Reshaping a nanobody against a tetratricopeptide repeat protein

The surface in play on this target is made of helices and the loops between them, with greasy side chains lying among polar ones and stretches of exposed backbone. It belongs to a tetratricopeptide repeat protein from Oscillatoriophycideae, and the sequence used may be just one domain. The binder is a nanobody, with three recognition loops called CDR1, CDR2 and CDR3.

Target: MAACNNAETLAPNDLNIKDSRGLVRALTGDNKGAIEDFQAFIQGTNNREAEERRQSWINDLENNQNPFTSEELDKLKKESESN

Starting nanobody: QVQLVESGGGLVQPGGSLRLSCAASGSSPGIFGRGWYRQAPGKQRELVAHIFVNGYTNYADSVKGRFTISRDNAKNTVYLQMNSLKPEDTAVYYCNEISFSVRYGYVDIYIGEDSWGQGTQVTVSS

Predicted starting complex, target first:
């Protein structure tokens, strides 16, 4: 949380920070904050697949369903490794 | 550093039940969740269940409906209730933390640490 918030203060790339902070918020129980961050990501991205994925996460969180299945976590891990 | 101690394993008949405990002690910067893993002889370690700090749970397909992961925050302990046990559930069961690392603009996800404890043996045998 602290590192993610500090990076937002110092960084120009707001969308990646919103996306990462949204994920951390969802996993730590701040569903409202997570939804706000994912919505901000959706508004700023031109990537339709990324938009649909975050909208799917938002829908799950709003319906008290867990968007972070084993498959979803594996995808996120692989994506972080490709950086 | 956090220390995780697994307990509650044993020998049971098929169809039996066991409750495993994962007690945490020591200092930690933060815990996003804990998971149970298992390793049968000659096989790779595999996920059994996760419980996240927000209460979400996740289960391997092979244990859904039979195993339940739960948490007691007052005791800093995570449990695995194992019902309807089968011989294929025979394994050493391990507990570990779920960790995330955030780099500027990127999230790295680690499930488990590089350091694993002794585990607790579960043997399902007639």

All structures and binding outcomes here are computed predictions, not measurements from an assay. Each step mutates the best nanobody so far, called the reference, and is compared with it. Residues are numbered sequentially along each chain, not by an antibody scheme.

Is there any binding benefit from Y56Q/Y104I/V107T?

Prediction: None, it's a liability. These mutations remove aromatic rings from CDR2 and CDR3 and make a CDR3 valine more polar. Neither the starting nanobody nor this variant is placed reliably on the target, so contacts cannot explain the drop. The starting sequence remains the reference.

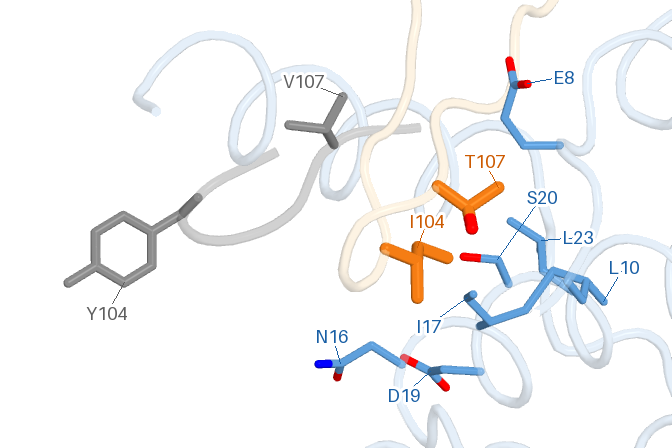
Y104I/V107T near target Asn16, Ser20 and Leu23, with the old binder overlaid on the new pose, old side chains in gray, new ones in orange and target residues in blue. Only one of the repeated predictions is pictured each time, with dashes for its possible hydrogen bonds; some don't hold up in repeat predictions, and the text doesn't count them.

Is it correct to say that Y56F outperforms the reference in binding the target?

Prediction: Correct, it does. Removing one hydroxyl from CDR2 gives the nanobody a well-defined pose, with its Phe56 lying against target Leu61 and the loop from Asn64 to Pro67. This site probably welcomes a ring but has no good place for a polar tip. Y56F is carried forward.

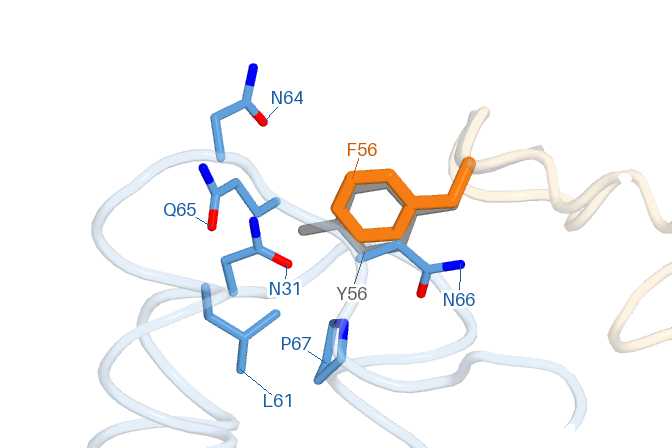
Y56F with target Asn31, Leu61 and Asn64 through Pro67.

Does the nanobody bind better with F100E?

Prediction: No, much worse. In the reference, CDR3's Phe100 rests on target Leu27, and with glutamate there the model can no longer settle on a pose. A likely reason is that a carboxylate is costly to bury against leucine. Phenylalanine stays.

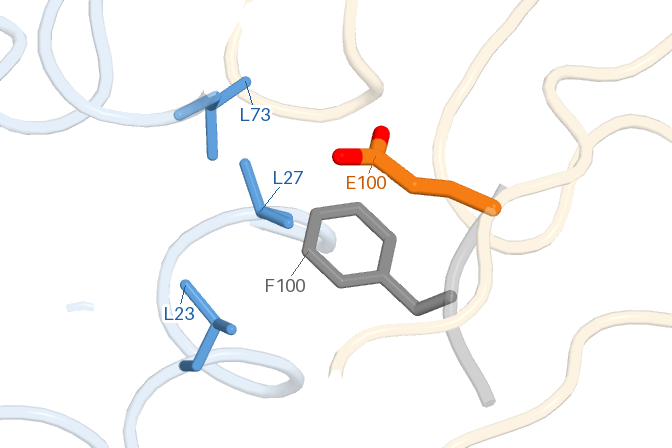
F100E with target Leu23, Leu27 and Leu73.

Does I31M/F32R bring any binding benefit?

Prediction: No, it's a liability. In CDR1, Ile31 grazes target Thr28 and Phe32 leans firmly on it, whereas the variant has no dependable pose. Trading a ring for a charge may be the trouble, but the methionine's part cannot be separated out. Both mutations are dropped.

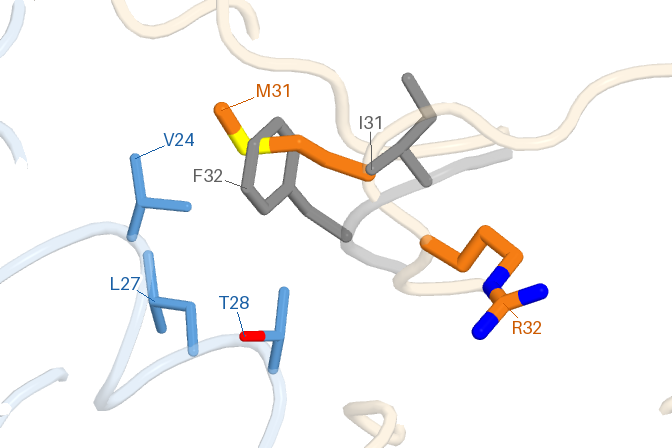
I31M/F32R with target Val24, Leu27 and Thr28.

Is it correct that F100R outperforms the reference?

Prediction: Incorrect, it underperforms badly. The nanobody gives up Phe100's contact with target Leu27, and its placement again becomes uncertain. Since both charges fail here, the position seems to need an uncharged, largely hydrophobic side chain. The reference is unchanged.

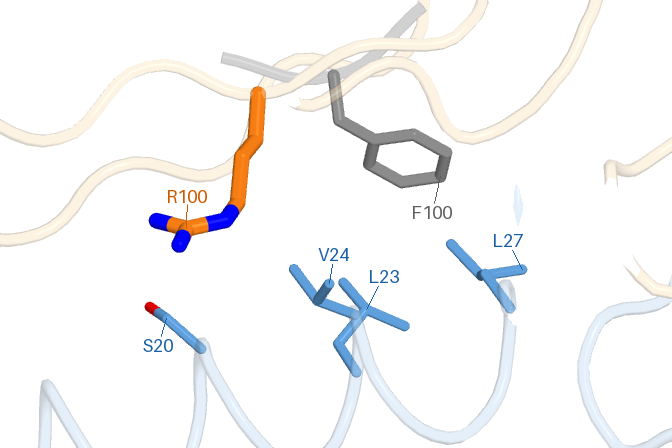
F100R with target Ser20, Leu23, Val24 and Leu27.

Does the nanobody bind better with Y104G?

Prediction: Yes, better. CDR3's Tyr104 only brushes target Asn13, and the glycine makes no consistent contact, but the pose moves. Binder Phe32 turns from target Thr28 toward Leu73, binder Phe100 reaches target Thr28, and binder Ile109 meets target Ser20. Meanwhile, the nanobody's Phe52 and Asn54 leave target Leu27. Glycine's flexibility may let the loop settle more comfortably. Y104G joins the reference.

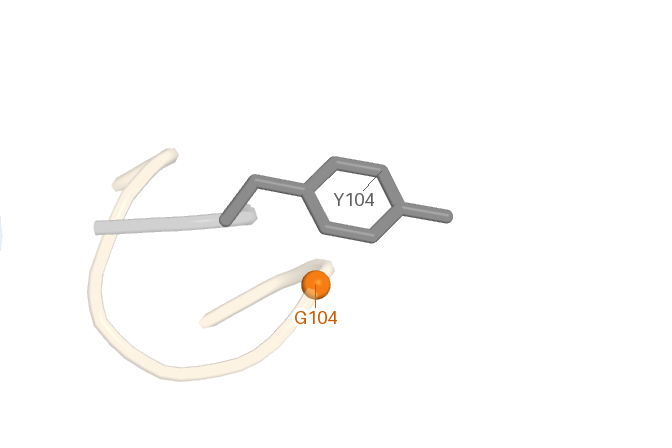
Y104G, with no target residue near enough to draw.

Is there any binding benefit from F32I/V53L/G104Y?

Prediction: None, it's a liability. In a shifted pose, binder Ile32 touches target Leu27 and Thr28, where phenylalanine touched Leu27 and Leu73. CDR2's Leu53 keeps valine's contact with target Thr28 and adds a backbone hydrogen bond to Leu27. The restored Tyr104 merely skims the target, while binder Tyr106 loses its backbone bond to target Ser20. Undoing the helpful glycine is a plausible cause, though it is not isolated here. None of the three is kept.

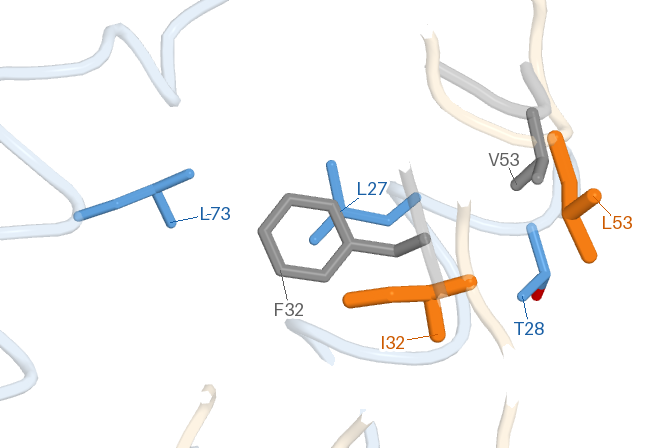
F32I/V53L with target Leu27, Thr28 and Leu73.

Is it correct to say that T57H/F100Y/I111D outperforms the reference?

Prediction: Correct, it comes out ahead. CDR3's Ile111 sat against target Leu76 and Lys77, with a backbone hydrogen bond to Ser80. Aspartate gives up the leucine and serine contacts but forms a salt bridge with the lysine. Binder Tyr100 covers target Val24 and Thr28 as phenylalanine did, and CDR2's His57, like threonine, just reaches target Asn66. The charge pair is an appealing explanation, but the pose also moves and no mutation can be credited alone. All three are carried forward.

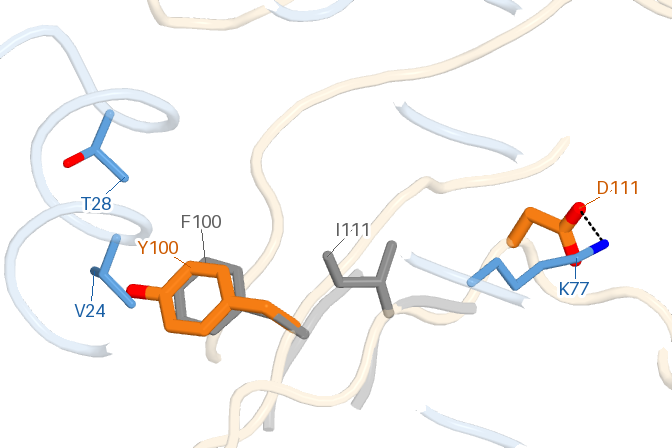
F100Y/I111D with target Val24, Thr28 and Lys77, the old binder overlaid on the new pose.

Does the nanobody bind better with F32I/V53N/N54G?

Prediction: Yes, better. Binder Asn54 had leaned on target Leu27 and bonded to the backbone of Ala26. Now Gly54 and the previously marginal position 53 both form backbone-to-backbone hydrogen bonds with target Leu27. Binder Ile32 moves from target Leu27 and Leu73 to Thr28, binder Phe52 regains target Leu27, and binder Phe56 gains target Leu61 and Pro67 while leaving Asn64. Glycine may let CDR2 nestle closer, though the credit belongs to the set, which enters the reference.

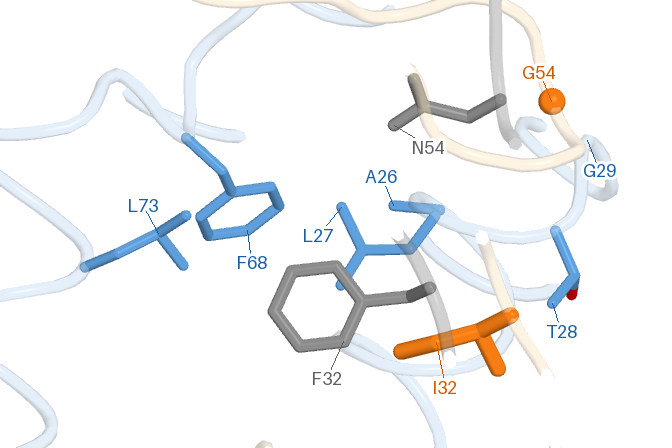
F32I/N54G with target Ala26 through Gly29, Phe68 and Leu73.

Does H57Y offer any binding benefit?

Prediction: No benefit, no harm. Histidine and tyrosine at this CDR2 position both hydrogen-bond to target Asn66 through their own backbone, which probably explains why the choice of ring matters so little. His57 stays.

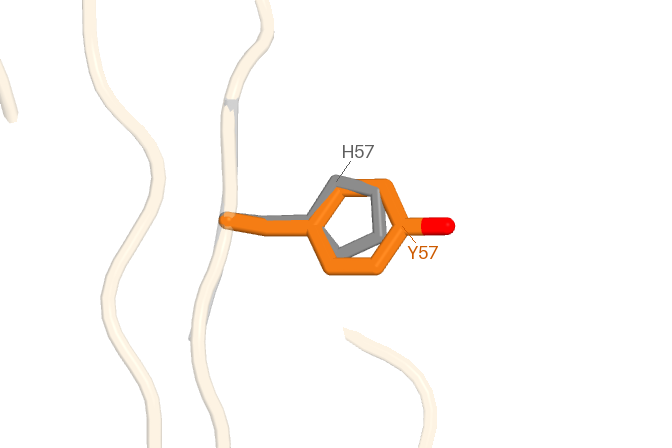
H57Y, with no target residue close enough to show.

Is it correct that V102I/D114G outperforms the reference?

Prediction: Correct, it does. CDR3's Val102 had no regular partner, while the longer isoleucine reaches target Ser20. Position 114 stays off the target with either residue. Elsewhere in the loop, Arg103 bonds to the backbone of target Asn83 and Tyr106 meets target Glu79, though Gly105 loses a bond to target Ser20. Isoleucine may fill a gap, or glycine may relax the loop. Both are kept.

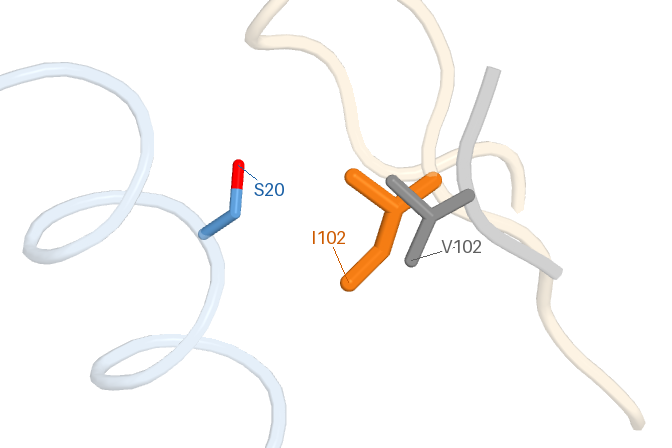
V102I with target Ser20.

Does the nanobody bind better with F56L/G104D/I109V?

Prediction: No, much worse. Binder Leu56 keeps target Leu61 and Asn66 and adds Ala26, but lacks the ring's contacts with Gln65 and Pro67. The neighboring His57 and Asn58 lose hydrogen bonds to target Asn66 and Phe68, respectively. In CDR3, Asp104 finds no partner, and Val109 sits more firmly on target Leu73 than isoleucine did. Losing the flat ring, the flexible glycine or both could be responsible. The reference stands.

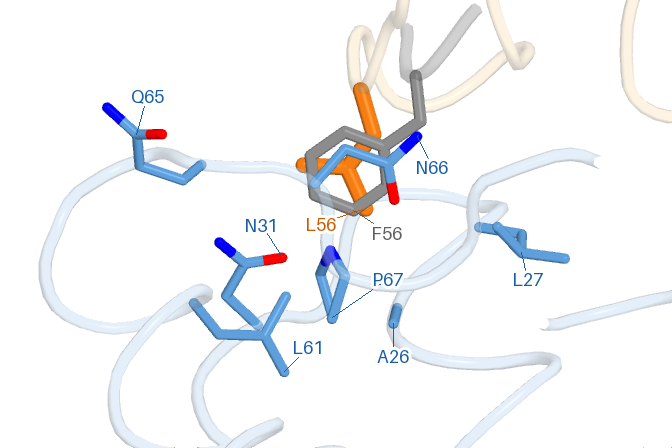
F56L with target Ala26, Leu27, Asn31, Leu61 and Gln65 through Pro67.

Is there any binding benefit from N58R/R103T/G105L?

Prediction: None, it's a serious liability. CDR2's Asn58 hydrogen-bonds to target Asn66 and the backbone of Phe68, whereas arginine lies against Ser70 and Leu73 without those bonds. CDR3's Arg103 bonds to target Ser80 and Asn83, and the short threonine holds neither. Binder Leu105 does firm up glycine's faint contact with target Asn16, but that probably cannot repay the loss of polar anchors in two loops. The set is discarded.

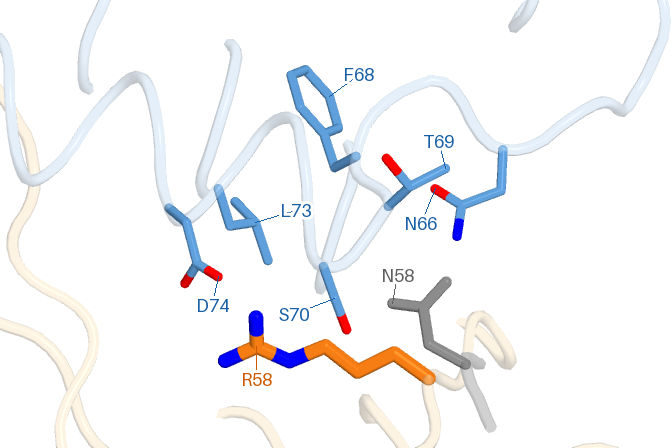
N58R with target Asn66, Phe68, Thr69, Ser70, Leu73 and Asp74.

Is it correct to say that N53Y/G54Y/V107L outperforms the reference?

Prediction: Incorrect, it falls far short. In the reference, binder Asn53 now only grazes target Leu27 and Thr28, binder Gly54 bonds to the Leu27 backbone, and CDR3's Val107 fits against target Ser20, Leu23 and Val24. With all three enlarged, no trustworthy pose emerges. Crowding is a reasonable guess, though its location is unknown. Nothing is carried forward.

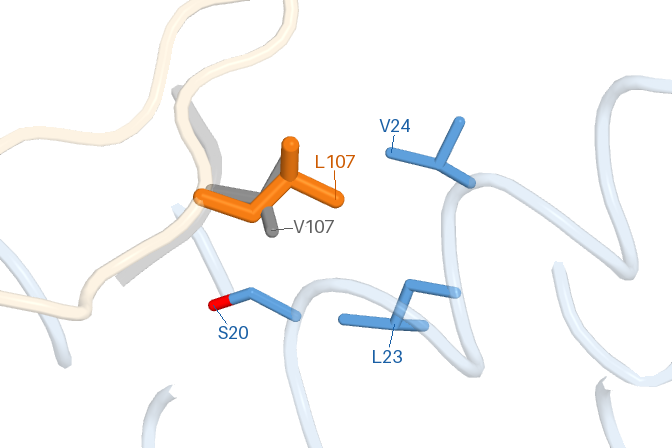
V107L with target Ser20, Leu23 and Val24.

Does the nanobody bind better with N53L?

Prediction: No, about the same. Where the binder's asparagine skims the surface, leucine rests on target Thr28 and makes a backbone hydrogen bond with Leu27. The added contacts bring no clear gain, so they do not explain the result. Asn53 remains.

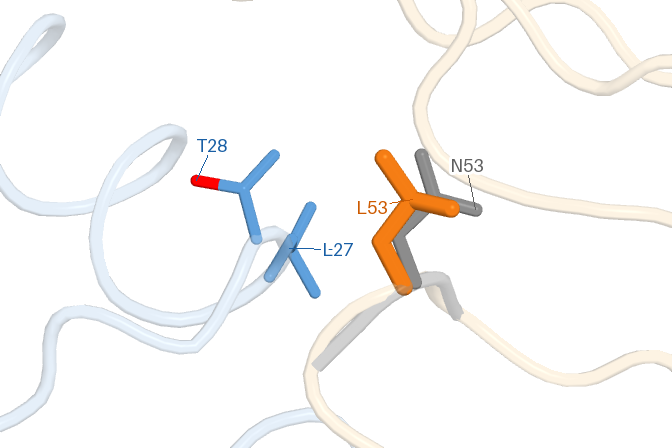
N53L with target Leu27 and Thr28.

Does I32L/G54N/H57A bring any binding benefit?

Prediction: No, it's a major liability. Binder Leu32 sits on target Leu27 instead of Thr28. Binder Asn54 keeps its backbone bond to target Leu27 and adds contacts there and at Ala26. However, binder Ala57 lacks histidine's backbone bond to target Asn66, and binder Phe56 slips off target Leu61. The combination may nudge CDR2 out of its seat, and the reference is retained.

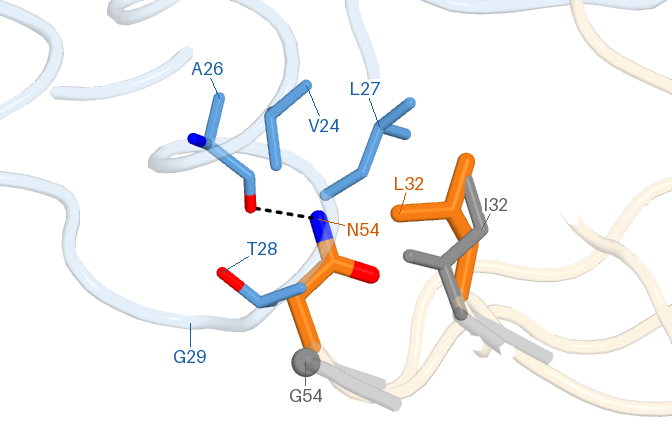
I32L/G54N with target Val24 and Ala26 through Gly29.

The best design overall is the reference established by V102I/D114G. It carries F32I/V53N/N54G/Y56F/T57H/F100Y/V102I/Y104G/I111D/D114G, has a confidently modelled interface and is predicted to bind far better than the start.

Final nanobody: QVQLVESGGGLVQPGGSLRLSCAASGSSPGIIGRGWYRQAPGKQRELVAHIFNGGFHNYADSVKGRFTISRDNAKNTVYLQMNSLKPEDTAVYYCNEISYSIRGGYVDIYDGEGSWGQGTQVTVSS

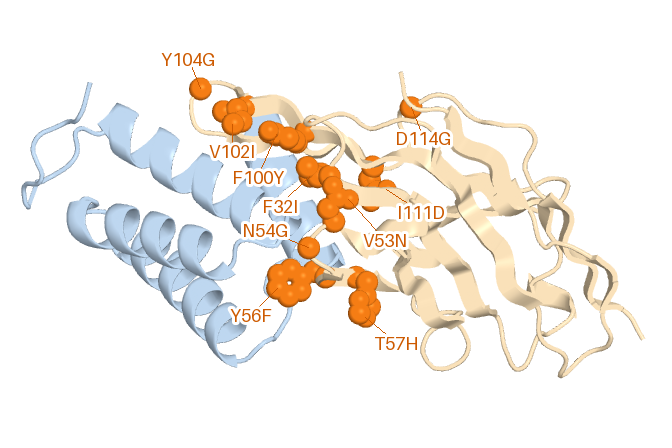
The whole final complex, with the target in pale blue, the nanobody in pale orange and side chains that differ from the start as orange spheres.

For this target, the predictions favor hydrophobic cover of the helix running from Ser20 to Thr28. The nanobody supplies it with Ile32, Phe52, Ile102, Val107 and an uncharged ring at position 100. They also favor phenylalanine at binder position 56, against target Leu61 and the Gln65 to Pro67 loop.

Hydrogen bonds complete the modelled interface. The nanobody's Gly54 pairs with the backbone of target Leu27, the backbone of its His57 holds target Asn66, and its Asn58 holds target Asn66 and Phe68. At the target's C-terminal end, CDR3's Arg103, Tyr106 and Asp108 engage Ser80 and Asn83. Glycine is favored at binder position 104 despite having little contact, while 53 accepts asparagine or leucine and 57 accepts histidine or tyrosine.

The clearest things to avoid in the binder are a charge at 100 and tyrosine at 56 or 104. On the weaker evidence of combined mutations, the predictions also discourage adding bulk at 54 or 107, shrinking 56 or 57, and replacing Asn58 or Arg103.